Engineer: A phenylalanine in a loop stands out at this site on UPF0234 protein ASE45_15495, from Pseudomonadota.

The target is: MPSFDVVSEVDTHELTNAVDQANRELSTRFDFKGVEAKFELDDKFINQSAPSEFQLKQMQDILRARLIARGIDGRCLEFGDIETNLAGARQKITVQQGIEQKLAKKIVAAIKDAKLKVEAQINGDKLRINGKKRDDLQTAIALLKAGDFERPLQFDNFRD

The starting minibinder is: MSRRQREIRQLQRHQRRMRRLYERYRGRLGEHDRRELEAMLQVFDAALEAAEEVEDDDEYFYQLVRYARRVRRMFLAYLRRALAQ

Predicted structure:
Amino acid sequence: MPSFDVVSEVDTHELTNAVDQANRELSTRFDFKGVEAKFELDDKFINQSAPSEFQLKQMQDILRARLIARGIDGRCLEFGDIETNLAGARQKITVQQGIEQKLAKKIVAAIKDAKLKVEAQINGDKLRINGKKRDDLQTAIALLKAGDFERPLQFDNFRD
Amino acid sequence: MSRRQREIRQLQRHQRRMRRLYERYRGRLGEHDRRELEAMLQVFDAALEAAEEVEDDDEYFYQLVRYARRVRRMFLAYLRRALAQ
């Protein structure tokens, strides 16, 4: 039975490269000269720190631009609350990977509401879409690409 | 006076006024607000210094001027909100 997977994944190599490029930009920008600021990648988290919240907000823009340059969709980012203390300001940024249950249910509902000739199954952090015809799968892909989802979606693992 | 010279002089006037406002009101501000406003002053100063050093690149010069003006607007808006508390 024809099938494919729906995933929301971030290339770890490209993520590392984007964070490295963001840090290089901080070291060369005139407005960060002498400013103790950095991004640190730790698994699925990007931790940023600077002397002020104003600078962290500027750093958010720098990070987004470098991620886009590496083909990473900014919808995968969840910006945590900015925390300030006597030492400065910090923010944890979560790089969301996989499709959580709430999003998976939203995708399943979208397929059901459109009455597509496919079956959607939640499989861990992915979905499997099965159909009788390849054209039905292509219709489902088009629907999901046109949908207004809070996370970027990719389609892979095509099977006959 | 060249157009660049007029822009630089305007930014210098803005810089002096922003500093006077900060000094006037800093005693009414908490440590966090002072740190935020000082960071904006530092960035404005850096943008003005960079603009003064541009030789040939008009596009880059005007990007720096627009950036400095945006920072000034953020500074004034922040200061107003902080004082309204």

How do they meet?

Analyst: That residue is the target's Phe30. Binder helices 2 and 3 cover both it and the target's helical Phe54. All structures and binding outcomes here are computed, not measured.

Engineer: Do H32S and M40N increase binding, decrease it or leave it unchanged?

Analyst: Predicted binding decreases sharply. The binder's His32 rests against target Thr84, and its Met40 against Phe54. Smaller polar replacements plausibly cover less surface, but the variant has no reliable pose to inspect.

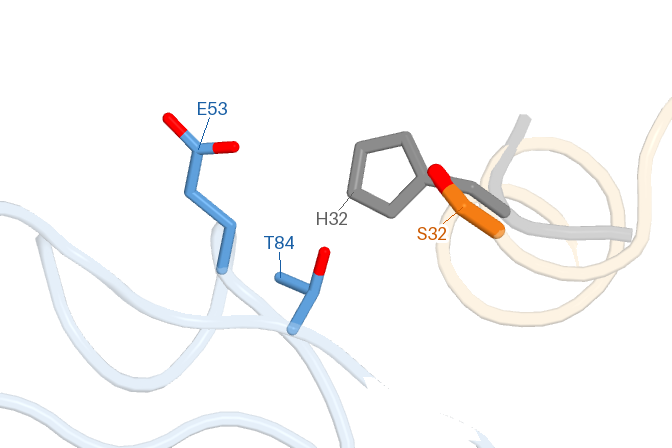
H32S near target Glu53 and Thr84, with the old side chain gray, the new one orange and target residues blue. The close-ups each come from a single predicted structure, whose polar contacts are dashed; the text goes by what most predictions agree on, which may be fewer bonds.

Engineer: Is the Y67Q and M74Y variant worse than the starting design?

Analyst: Yes, it is predicted to be worse. Gln67 keeps tyrosine's Phe30 contact and hydrogen bond to target Asp31, but loses the Asp31 packing and the bond to target Gln58. Binder Ala50 also leaves Phe30. Tyr74 meets Phe54 as methionine does, so I suspect the lost ring at 67.

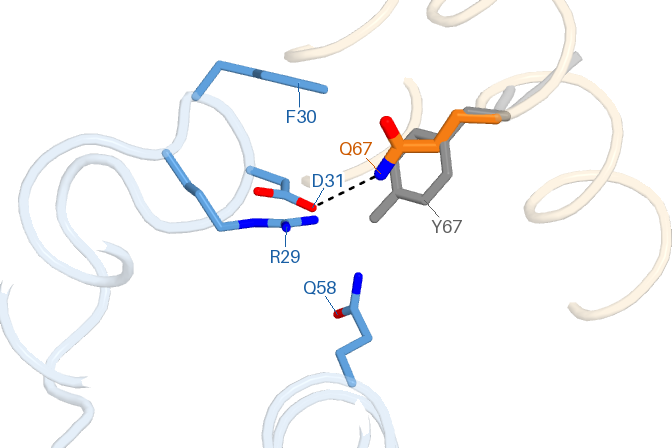
Y67Q with target Phe30, Asp31 and Gln58.

Engineer: Do R35S, A39G and L64E undermine the starting design?

Analyst: Yes, badly, in the prediction, and no dependable pose emerges. The changes remove Arg35, which hydrogen-bonds to the target backbone at Asn85 and Leu86, put helix-loosening glycine at 39, and swap a leucine against Phe30 for a charge. Any could contribute.

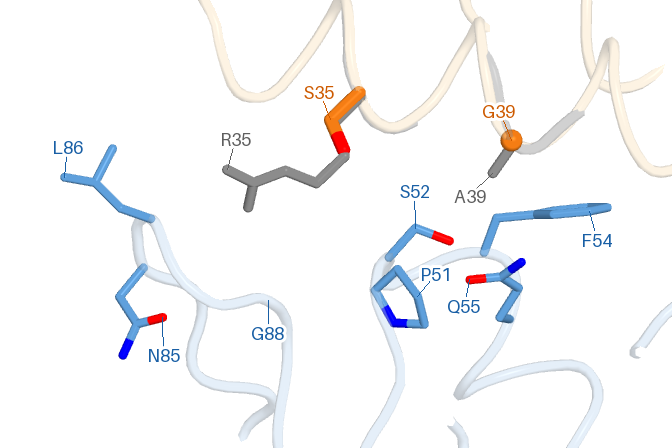
R35S and A39G overlaid on the earlier pose, near target Phe54, Asn85 and Leu86.

Engineer: Do M40R and R69K make a better or a worse binder?

Analyst: A better one, as modelled, and both carry forward. Arg40 lies against Phe54 as methionine does, while position 69 has no consistent target contact either way. Arginine's flat, charged tip can suit an aromatic ring, but the contacts don't explain the gain.

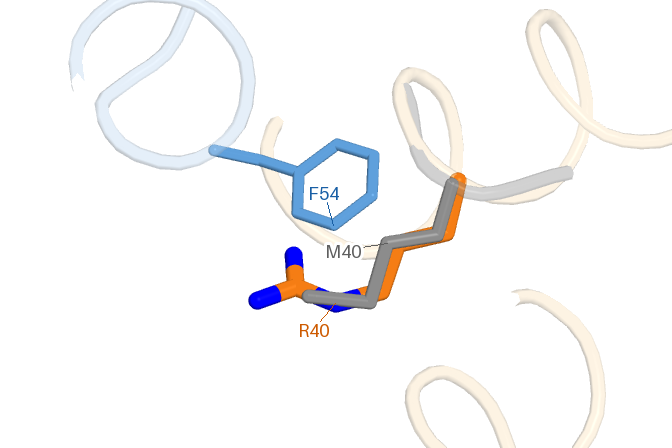
M40R beside target Phe54.

Engineer: Do A39V, L64I and Y67K reduce affinity?

Analyst: Yes, predicted affinity falls far below the best design so far. Val39 gains packing on target Ser52 and Gln55, and Ile64 still meets Phe30. Lys67 forms a salt bridge with Asp31, but gives up the Gln58 bond and approaches the target's positive Arg29. Binder His32 also loses target Glu53. New contacts alone don't guarantee improvement.

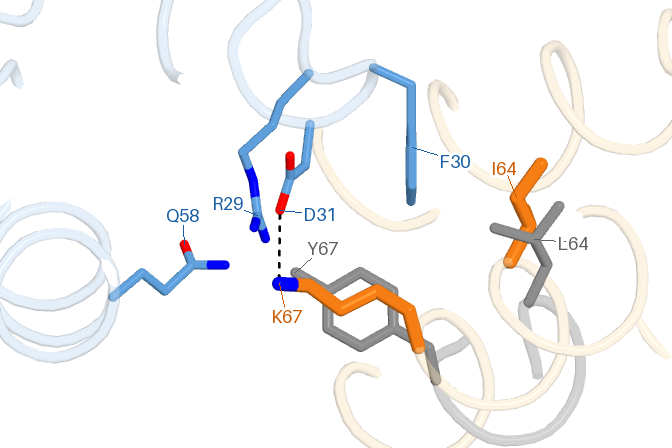
Y67K and L64I with target Arg29, Phe30, Asp31 and Gln58.

Engineer: How would you classify R40K with Y60I?

Analyst: As a large predicted decrease, with no trustworthy pose. Lysine keeps the charge beside Phe54 but lacks arginine's flat tip, and isoleucine replaces a ring that grazes Phe30. I can't separate their effects.

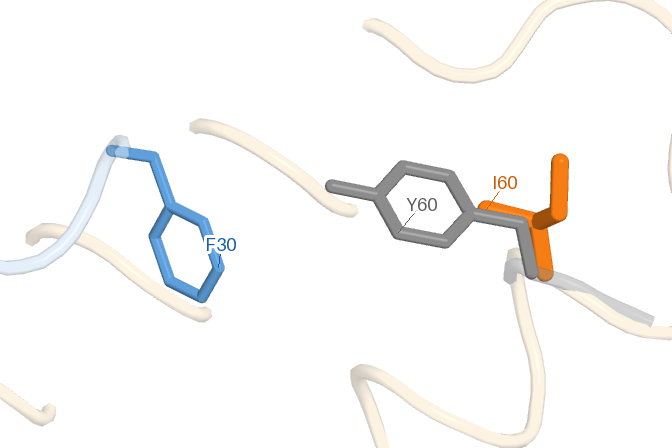
Y60I overlaid on the earlier pose, near target Phe30.

Engineer: Is the E31D, Q42D and L64M variant worse than the best design so far?

Analyst: Yes, far worse by prediction. Binder position 31 still only brushes Leu86, and Met64 retains Phe30. Asp42 loses glutamine's faint contacts with target Lys33, Val35 and Gln55. Such small differences hardly explain the drop, though aspartate's poor fit in helices might matter.

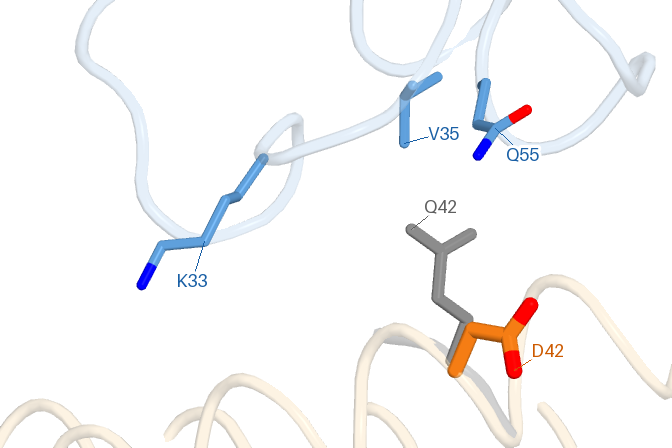
Q42D near target Lys33, Val35 and Gln55.

Engineer: Do V43S, A46G and Y60W undermine what already works?

Analyst: No, the model has them building on it, and all three are kept. Ser43 largely withdraws from Asp31 and Phe54, and Gly46 from Phe30, while the larger Trp60 now sits against Phe30. The binder's Ala39 gains Gln55, its Gln42 bonds to the Lys33 backbone, and its Glu49 forms a salt bridge with Lys33. Smaller side chains may let helix 2 settle differently, though no change is tested alone.

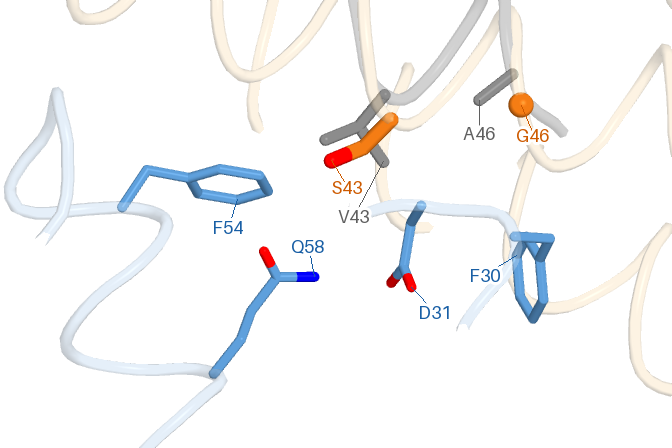
V43S and A46G with target Phe30, Asp31, Phe54 and Gln58.

Engineer: Better or worse with A47E and A50G?

Analyst: Much worse, as computed. Both alanines touch Phe30, whereas Glu47 brings negative charge near Asp31 and Gly50 scarcely reaches the ring. Binder Trp60, Leu64 and Tyr67 all lose Phe30. The binder's Glu49 and Glu53 meet it instead, and Arg35 gains packing on Leu86, but that apparently cannot replace a hydrophobic pocket.

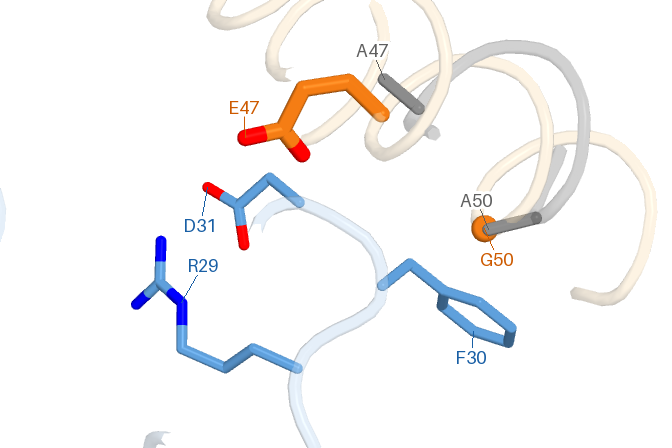
A47E and A50G with target Arg29, Phe30 and Asp31.

Engineer: Do R35Y and Q42N reduce affinity?

Analyst: Yes, expected affinity drops steeply, and the pose is uncertain. Arg35 bonds to the target backbone at Leu86, and Gln42 at Lys33. A rigid ring and a shorter amide may be unable to reproduce those bonds.

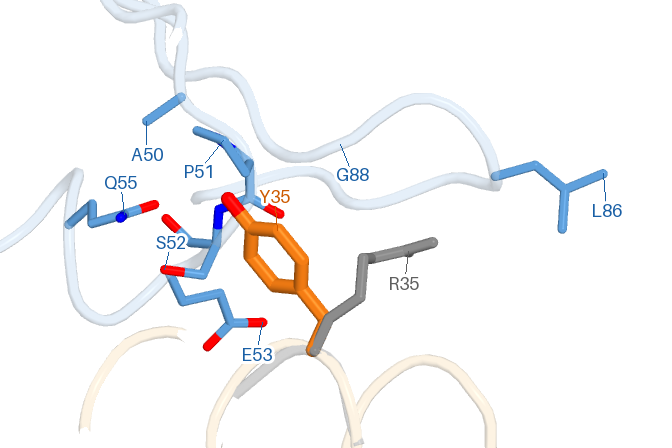
R35Y overlaid on the earlier pose, near target Pro51 and Leu86.

Engineer: Which way does binding move with R35L and A50L?

Analyst: Far down, the model predicts, with no reliable pose. Leucine's side chain cannot make Arg35's hydrogen bond, and at 50 it may crowd Phe30.

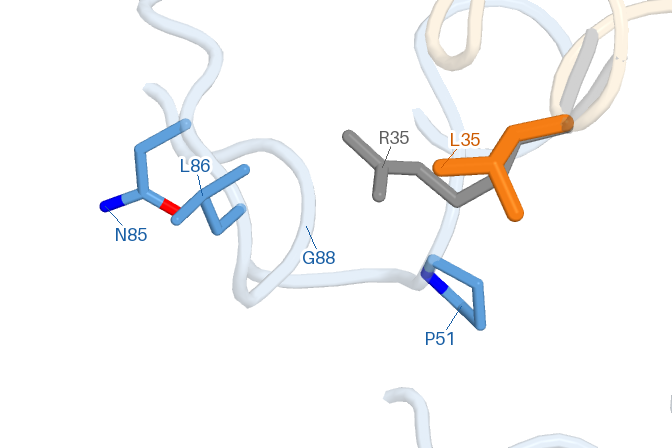
R35L overlaid on the earlier pose, near target Asn85 and Leu86.

Engineer: Is the variant with R40K and A50P worse?

Analyst: Yes, predicted to be much worse, and it can't be placed confidently. Proline probably distorts helix 2 beside Phe30. Lysine at 40, by Phe54, again accompanies a loss, but never appears alone.

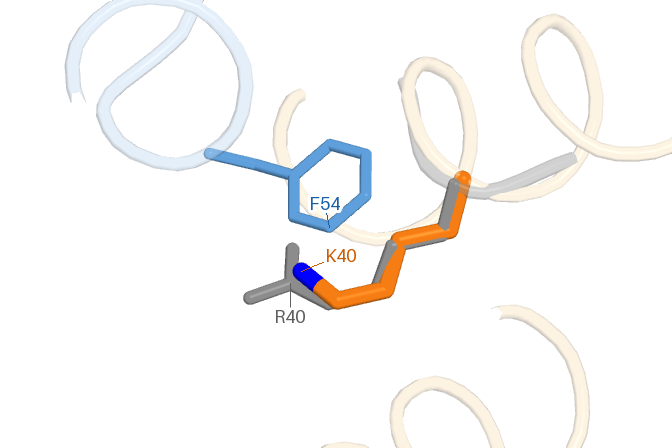
R40K overlaid on the earlier pose, beside target Phe54.

Engineer: Do Q42W and A47L undermine the best design so far?

Analyst: Yes, severely, in the model, leaving no credible pose. Tryptophan replaces the glutamine bonded to Lys33, and leucine enlarges an alanine already touching Phe30. Crowding is plausible at either spot.

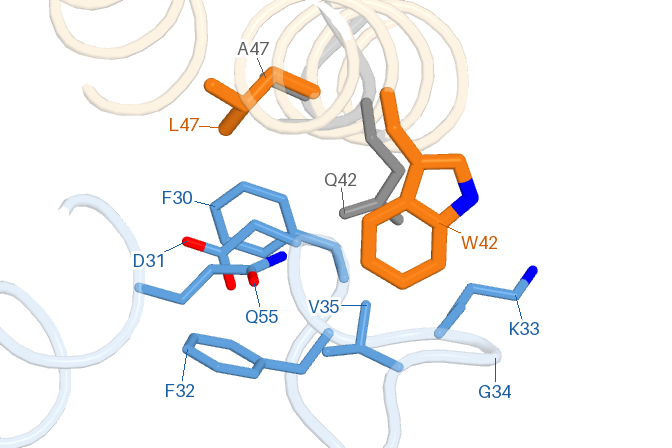
Q42W and A47L overlaid on the earlier pose, near target Phe30, Lys33 and Val35.

Engineer: Do E36V and S43D give a better or a worse binder?

Analyst: A far worse one is predicted, without a settled pose. Binder Glu36 lies against target Ser52 and Glu53 and, despite the like charge, bonds to the backbone of Glu53 and Phe54. Valine's side chain cannot do that, and Asp43 could repel target Asp31.

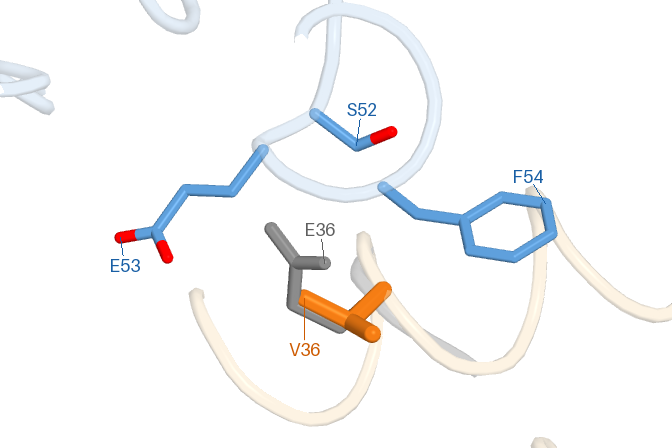
E36V overlaid on the earlier pose, with target Ser52, Glu53 and Phe54.

Engineer: Do Q42H and Q63D reduce affinity?

Analyst: No, predicted affinity increases, and both are kept. His42 preserves the Lys33 backbone bond and adds packing on Val35, while position 63 makes no lasting target contact before or after. A compact ring that both bonds and packs is the likelier cause, though unproven.

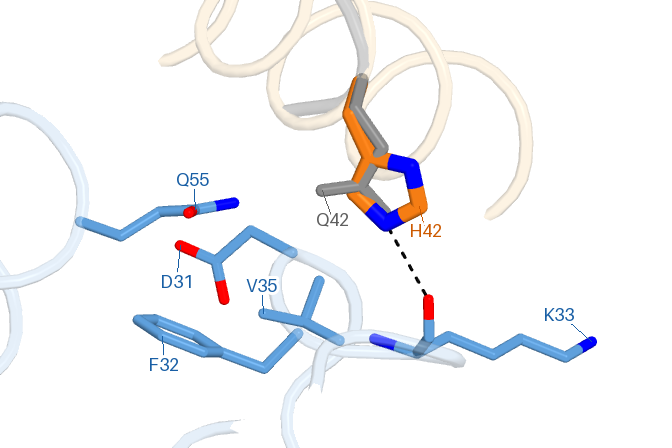
Q42H with target Lys33, Val35 and Gln55.

Engineer: Which design comes out best overall?

Analyst: That one, carrying M40R, Q42H, V43S, A46G, Y60W, Q63D and R69K. It has a confidently modelled interface and is predicted to bind far better than the start.

Its sequence is: MSRRQREIRQLQRHQRRMRRLYERYRGRLGEHDRRELEARLHSFDGALEAAEEVEDDDEWFYDLVRYAKRVRRMFLAYLRRALAQ

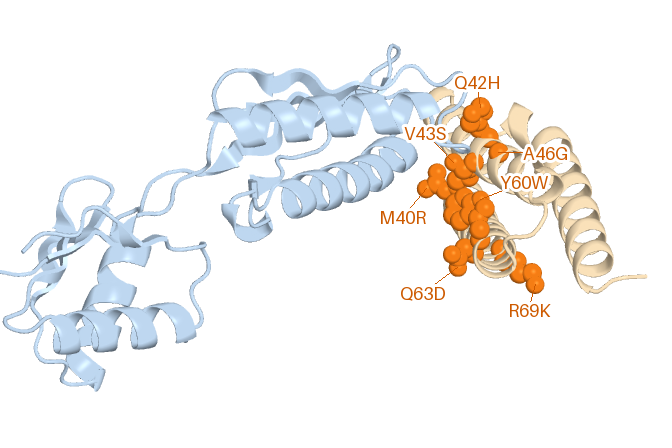
The final complex, with the target pale blue, the binder pale orange and side chains that differ from the start as orange spheres.

Engineer: What does this target want from a binder?

Analyst: The predictions favor enclosing its two phenylalanines. Around Phe30, the binder uses small Ala47 and Ala50 with larger Trp60, Leu64 and Tyr67, whose hydroxyl can also bond to Asp31 and Gln58. Around Phe54, it uses Ala39, Arg40, Val71 and Met74.

They also favor polar side chains that reach the target's backbone, namely Arg35, Glu36 and His42, with Glu49 pairing with target Lys33, His32 against Thr84, and small residues at 43 and 46.

With the caution that every variant combines changes, avoid replacing Arg35, Glu36 or Tyr67, putting lysine at 40, adding acids near target Asp31, or placing bulk or helix breakers at 47 and 50.